# Side-chain swaps at a nanobody interface with Cmr5

Target sequence: MKVEELLRDRGLAGFGDSLVNFLYSLAATRRYGRPMGLKVGNKALAEAVRRSKLRELLPRRVDRKTMGDYAEALIAYAWLRGFVTTDSCVEILAGDIDNPIDAFTNLLKTVMEALKGYEGEDC

Starting nanobody sequence: QLQLVESGGGLVQAGGSMRLSCAASRNSGIVEMGWHRQAPGKQRELVAKIDLGLIRYADSVKGRFTISRDNTKNTVYLQMNSLKVEDTAVYYCAAGLRYSRPAYWGQGTQVTVSS

Structure prediction before any mutation:
Amino acid sequence: MKVEELLRDRGLAGFGDSLVNFLYSLAATRRYGRPMGLKVGNKALAEAVRRSKLRELLPRRVDRKTMGDYAEALIAYAWLRGFVTTDSCVEILAGDIDNPIDAFTNLLKTVMEALKGYEGEDC
Amino acid sequence: QLQLVESGGGLVQAGGSMRLSCAASRNSGIVEMGWHRQAPGKQRELVAKIDLGLIRYADSVKGRFTISRDNTKNTVYLQMNSLKVEDTAVYYCAAGLRYSRPAYWGQGTQVTVSS
């Protein structure tokens, strides 16, 4: 799987939008001990894309929304394939719950690392 | 238990076309389906796969082969056009579940391309 191809199926980004907001809300709910609804915006996701170096794997001149869509699609792919779990994602996000840029940067780094081994299976 | 049944192989002249089918006995847990091939004396190689709606082809078949999936029949197809003698191989259907490389394989179907 090549990261640049993730938006060829727009369903991954759409599912990923719902997934990341659920994971973020669940992380906050667990961290603060009360029900919380949160949403992560494209600005925070785009910055996480840059800081995680995911940006280096993306096409040139993608805008902030498209960078966010790639992040959502990548997290969705890894989650749907089982390379990360709800609990592992929530643990990462909860570690930096008050700084969504840091939280999602760390989540993207974890997802990218988990996917490296899979892509190397066809030597 | 997941079973994969291939059909559609045989003999074809170079330049011809052939369609392979692979039916899965169940749909539960399948996230990836595709085709691999093994020519005599060579290692098995990926031909084409569908992975959560994402399609990937080996470079040697791009533009000539098309993979598609019919989820209502749990079936994946490989349309092979402009066939070359180099495409001669046993073609295997493969399926992967979550967390895994393809773990389920069909028995294979011979495709022979004559000049």

The target is the type III-B CRISPR module-associated protein Cmr5 from an unclassified Candidatus Bathyarchaeota, and the binder is a 115-residue nanobody (VHH). Residues are numbered sequentially along each chain, not by an antibody scheme. All structures and binding outcomes here are computed, not measured.

The site centres on target Tyr77, Leu80 and Arg81, near the end of a helix, with the N-terminal helix and C-terminal tail alongside. In the starting design, target Arg81 forms salt bridges with binder Glu32 and Asp51 and is enclosed by binder Val31, Leu52 and Arg98. CDR2 also reaches target Leu6 and Leu12, while Arg101 of CDR3 pairs with target Glu121.

Each variant is made from, and compared with, the best design so far, called the reference.

## CDR2 and the N-terminal helix

The predicted effect of L54G/G96R is strongly unfavorable for binding. In the reference, Leu54 of CDR2 rests against target Leu6, Leu12 and Tyr77, while Gly96 of CDR3 has no lasting contact. The variant cannot be placed reliably on the target. Removing the leucine may uncover a hydrophobic patch, and arginine may crowd the base of CDR3, but the two effects cannot be separated.

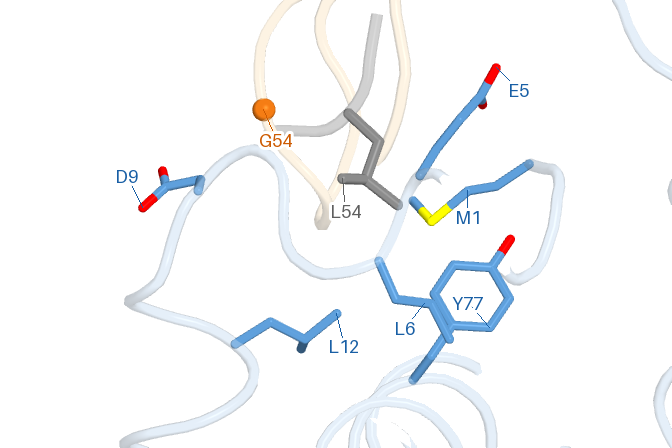
The L54G swap near target Leu6, Leu12 and Tyr77, with the old side chain in gray, the new one in orange and target residues in blue. Throughout, dashed lines are the polar contacts of just the one model drawn; the text counts only contacts that most of the models share.

When G53P is modelled, binding worsens sharply. Binder Gly53 only grazes target Asp9, and the proline variant has no dependable bound arrangement. So small a contact hardly explains the loss. More plausibly, the CDR2 turn needs the backbone freedom or small size of glycine to position the leucines on either side.

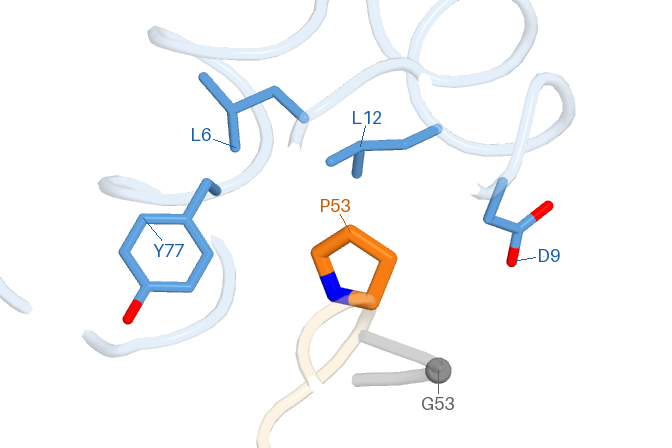
The G53P swap with target Leu6, Asp9, Leu12 and Tyr77.

## The surroundings of target Tyr77 and Arg81

With E32D/D51W in place, the binder is predicted to fall far short of the reference. Both original acids pair with target Arg81; Glu32 of CDR1 also hydrogen-bonds to target Tyr118, and Asp51 of CDR2 both bonds to and lies against target Tyr77. The variant gives no trustworthy complex. One acid is shortened and the other becomes a bulky, neutral indole, so either swap could disturb this polar network.

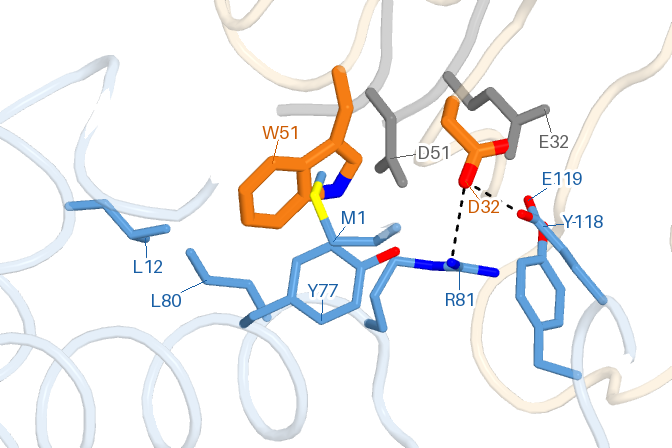
The E32D/D51W swaps beside target Tyr77, Leu80, Arg81 and Tyr118.

In the models, E32D/R98G appears to compromise binding severely. Arg98 of CDR3 normally hydrogen-bonds to the backbone of target Leu80 and lies along target Arg81. Glycine has no side chain to offer there, and the variant's position is unresolved. E32D is shared with the preceding variant but is never tested alone, so its part remains uncertain.

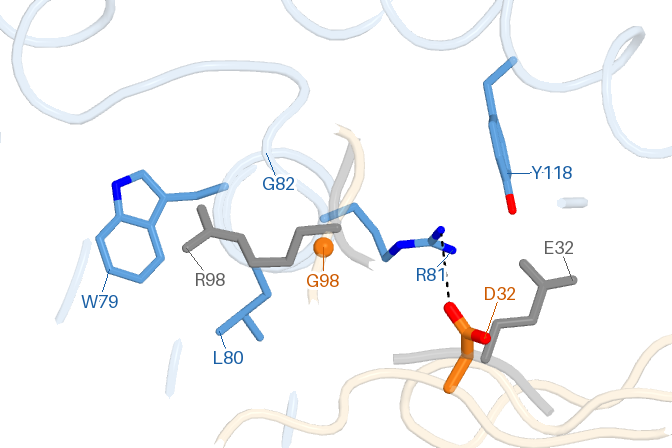
The E32D/R98G swaps with target Trp79, Leu80, Arg81, Gly82 and Tyr118.

For the D51Y variant, the predicted strength of binding shrinks greatly. This swap isolates binder Asp51, the partner of target Tyr77 and Arg81, and no convincing complex emerges. Tyrosine can still form hydrogen bonds, but it is neutral and much larger, which suggests that the position depends on charge, compactness or both.

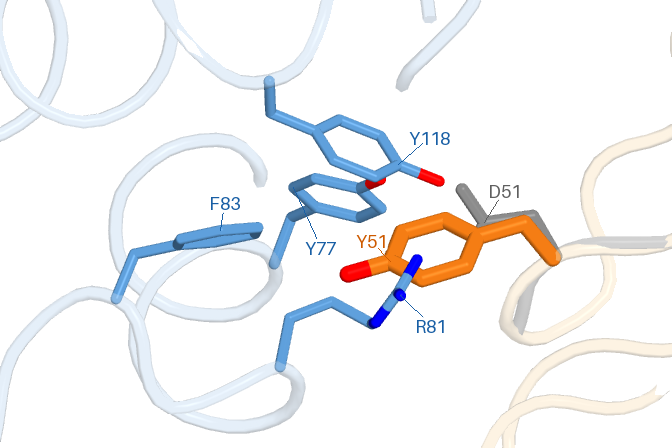
The D51Y variant laid onto the reference pose, near target Tyr77, Arg81, Phe83 and Tyr118.

Set against the reference, D51L/R98Q underperforms by a wide margin in computed binding. Leucine is nearer to aspartate in size but cannot supply its polar bonds to target Tyr77 and Arg81. Glutamine shortens and neutralizes the binder side chain beside target Leu80. With no reliable geometry for the variant, neither swap can be singled out, and the starting design remains the reference.

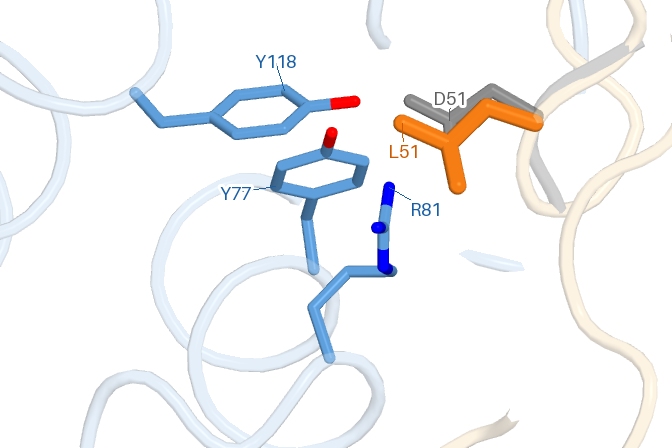
The D51L swap laid onto the reference pose, with target Tyr77, Arg81 and Tyr118.

## CDR3 and CDR1 at the helix end

The predicted effect of Y99G is favorable for binding. Tyr99 of CDR3 leans on target Gly82 and makes a main-chain hydrogen bond to the backbone of target Arg81. Glycine keeps that bond, which needs no side chain. Binder Arg98 now takes up contact with target Gly82, and binder Leu54 gains contact with target Asp9. Removing the ring may let the loops settle more closely around the helix end. Y99G is carried forward.

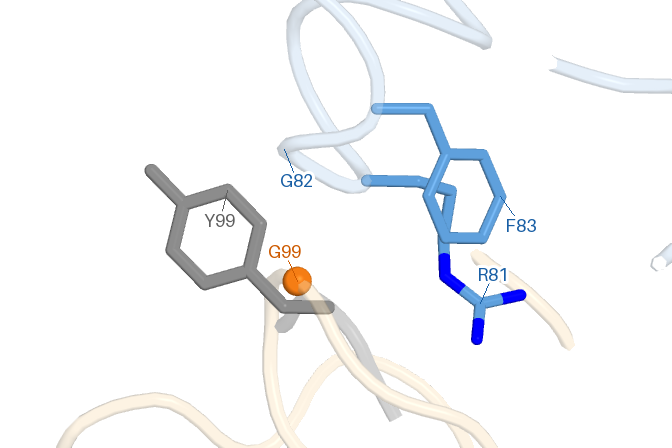
The Y99G swap beside target Arg81, Gly82 and Phe83.

When E32V is added, modelled binding improves. Binder Glu32 gives up its salt bridge to target Arg81 and its hydrogen bond to target Tyr118, and the valine instead sits against target Arg81 and the terminal Cys123. Since binder Asp51 already offers the arginine a counter-charge, compact nonpolar packing may be worth more than a second acid that is costly to strip of water. The reference becomes E32V/Y99G.

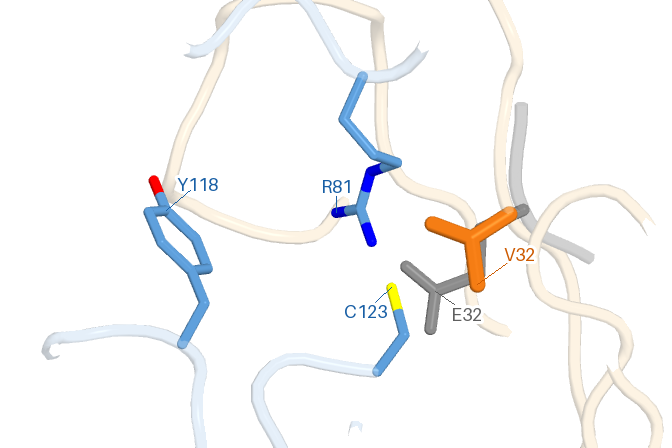
The E32V swap with target Arg81, Tyr118 and Cys123.

## The central helix and the C-terminal tail

With L52V in place, the binder is expected to perform far below the reference. Leu52 of CDR2 spans target Tyr77, Leu80 and Arg81, whereas the valine variant finds no well-defined position. Valine is also hydrophobic, but it is shorter and branches next to the backbone, so reach and shape probably matter here.

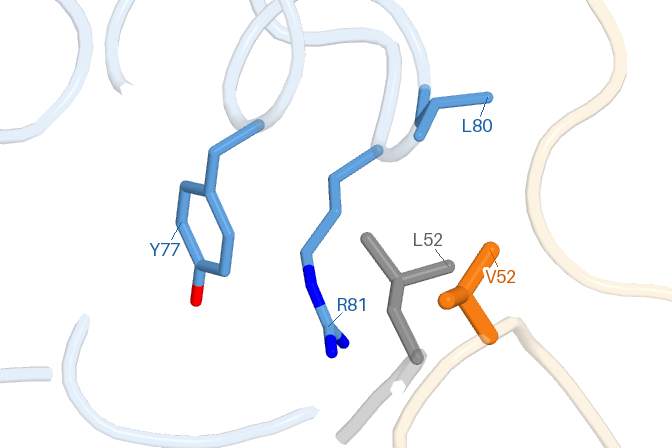
The L52V swap facing target Tyr77, Leu80 and Arg81.

By prediction, K49T/D51I weakens binding drastically. Lys49 of CDR2 only brushes target Met1, Glu121 and Cys123, while isoleucine at binder position 51 removes the carboxylate that serves target Tyr77 and Arg81. The new contacts cannot be read with confidence. The result agrees with every other replacement of Asp51, although losing a positive charge near the acidic tail may contribute.

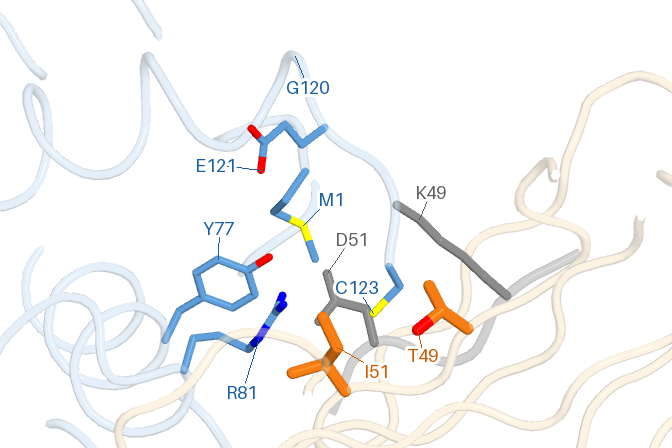
The K49T/D51I swaps with target Met1, Tyr77, Arg81, Glu121 and Cys123.

For the G99L/A103V variant, computed binding strength declines. Both swaps lie in CDR3. Leu99 keeps the backbone bond to target Arg81 and restores packing against target Gly82. Val103 presses on target Cys123, where alanine only skimmed it and Asp122, and binder Lys49 gains a salt bridge to target Asp122. These added contacts do not explain the decline. A preference for glycine at position 99 would fit both this variant and Y99G, but A103V could also be responsible. Neither swap is kept.

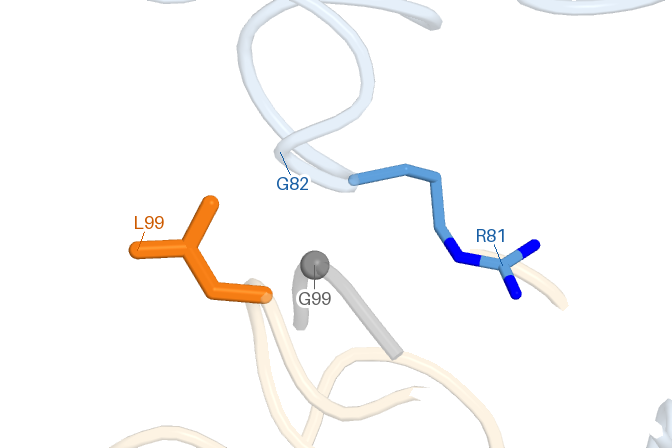
The G99L swap beside target Arg81 and Gly82.

## The N-terminal edge of the site

Relative to the reference, G53E underperforms heavily in predicted binding. In the current reference, the backbone of binder Gly53 hydrogen-bonds to target Asp9, while the variant yields no credible complex. Glutamate could be repelled by that aspartate, but neutral proline also fares badly, so limited room or a need for glycine's backbone angles better covers both results.

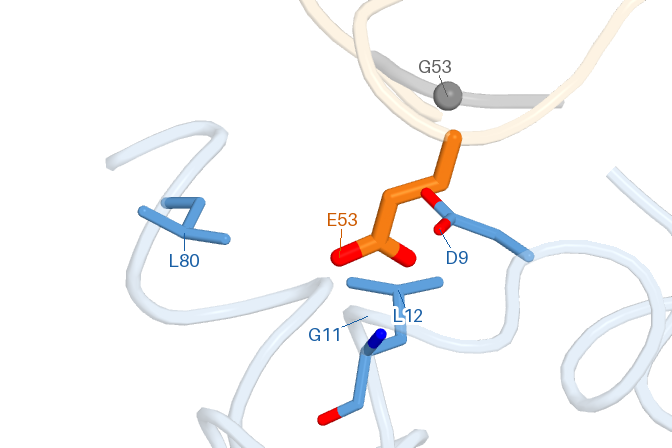
The G53E variant laid onto the reference pose, near target Asp9, Gly11, Leu12 and Leu80.

The computed effect of L54I is unfavorable for binding. Binder Leu54 now lies across target Leu6, Arg8, Asp9 and Leu12. Isoleucine keeps Leu6 and picks up target Met1 but leaves the others, and the bond from binder Gly53 to target Asp9 disappears. The two side chains are isomers, so moving the branch toward the backbone probably changes how the turn sits on the helix.

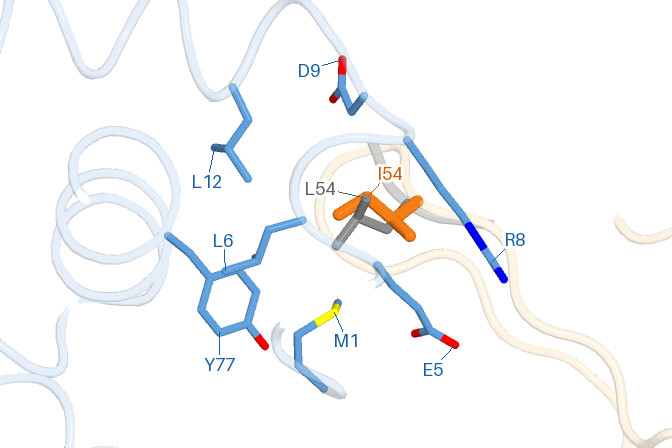
The L54I swap with target Met1, Leu6, Arg8, Asp9 and Leu12.

When R56Y is introduced, predicted binding worsens greatly. Arg56 of CDR2 makes only glancing contact with target Met1 and Glu5, and the variant cannot be positioned with any certainty. Those contacts alone do not account for the size of the loss. Attraction to the nearby glutamate may matter, or the rigid ring may fit poorly.

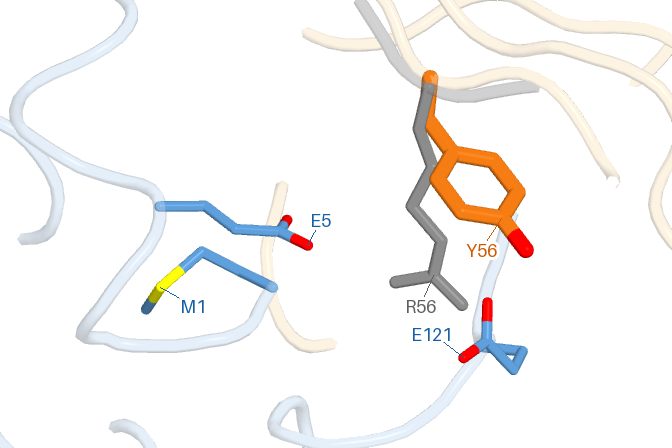
The R56Y variant laid onto the reference pose, with target Met1, Glu5 and Glu121.

## The loops flanking target Arg81 and Phe83

With V31D in place, the modelled binder trails the reference by a long way. Val31 of CDR1 rests on target Arg81, and the aspartate variant has no settled binding mode. An acid beside an arginine might seem attractive, but a salt bridge requires suitable geometry. This position probably supplies nonpolar packing, as Val32 does next to it.

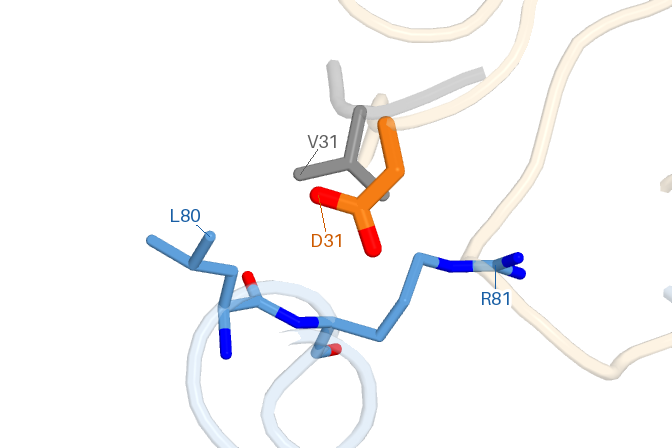
The V31D variant laid onto the reference pose, beside target Leu80 and Arg81.

In the models, S100G/P102T appears to boost binding. In the reference, Ser100 of CDR3 lightly touches target Phe83, and glycine makes similarly faint contact with target Arg81 and Phe83. Neither proline nor threonine at binder position 102 engages the target steadily. The new contact lies between them, where binder Arg101 now packs against target Phe83. A less constrained loop may permit this, although neither swap can be credited alone. Both are carried forward.

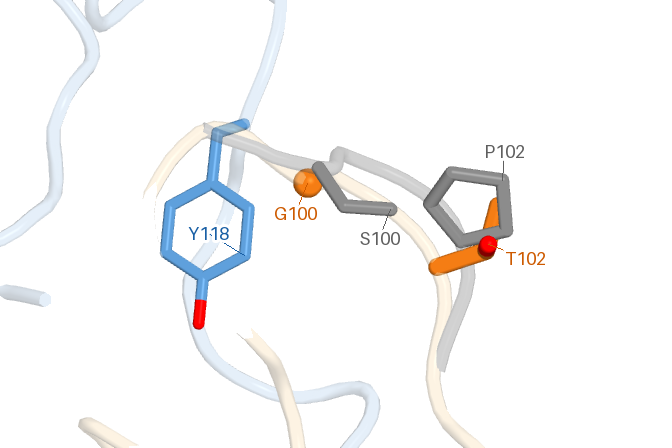
The S100G/P102T swaps with target Tyr118.

## The complete interface

The best design overall is E32V/Y99G/S100G/P102T. It is predicted to bind far better than the starting nanobody, and its interface is modelled with confidence.

Final nanobody sequence: QLQLVESGGGLVQAGGSMRLSCAASRNSGIVVMGWHRQAPGKQRELVAKIDLGLIRYADSVKGRFTISRDNTKNTVYLQMNSLKVEDTAVYYCAAGLRGGRTAYWGQGTQVTVSS

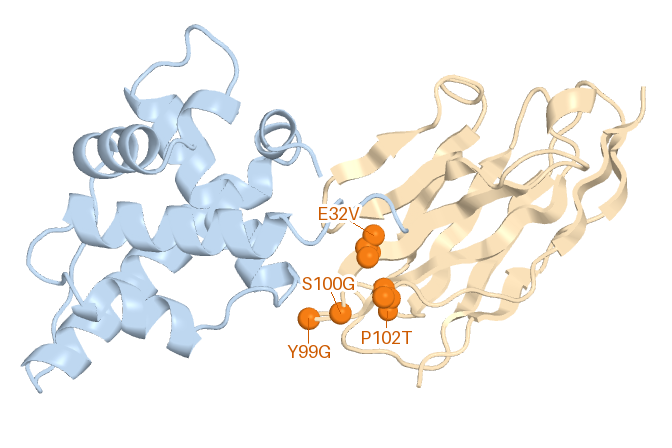
The whole final complex, with the target in pale blue, the binder in pale orange and the side chains that differ from the start as orange spheres.

The predictions favor a binder that surrounds target Arg81 with one well-placed acid and close packing. Binder Asp51 supplies the charge and also bonds to target Tyr77, while Val31, Val32 and Leu52 supply nonpolar surface. Binder Arg98 bonds to the backbone of target Trp79 and Leu80, although it is only ever replaced alongside another swap. At the target's N-terminal helix, the favored binder residues are glycine at 53, leucine at 54 and arginine at 56, the last pairing with target Glu5 in the final model.

In CDR3, the predictions favor glycine at 99, which holds target Arg81 through the backbone, and the Gly100/Thr102 pair, between which Arg101 reaches target Phe83 and the backbone of target Ala114. The final model also gathers target Cys123 against binder Val32, His36, Lys49 and Ala94, with Lys49 bridging to target Glu121, though most of these tail contacts are not tested individually.

The models disfavor replacing binder Asp51 with aromatic or aliphatic residues, putting an acid at 31, proline or glutamate at 53, or tyrosine at 56. They also disfavor trading either contacting CDR2 leucine for a β-branched residue, which suggests that this site selects for side-chain shape as well as hydrophobicity.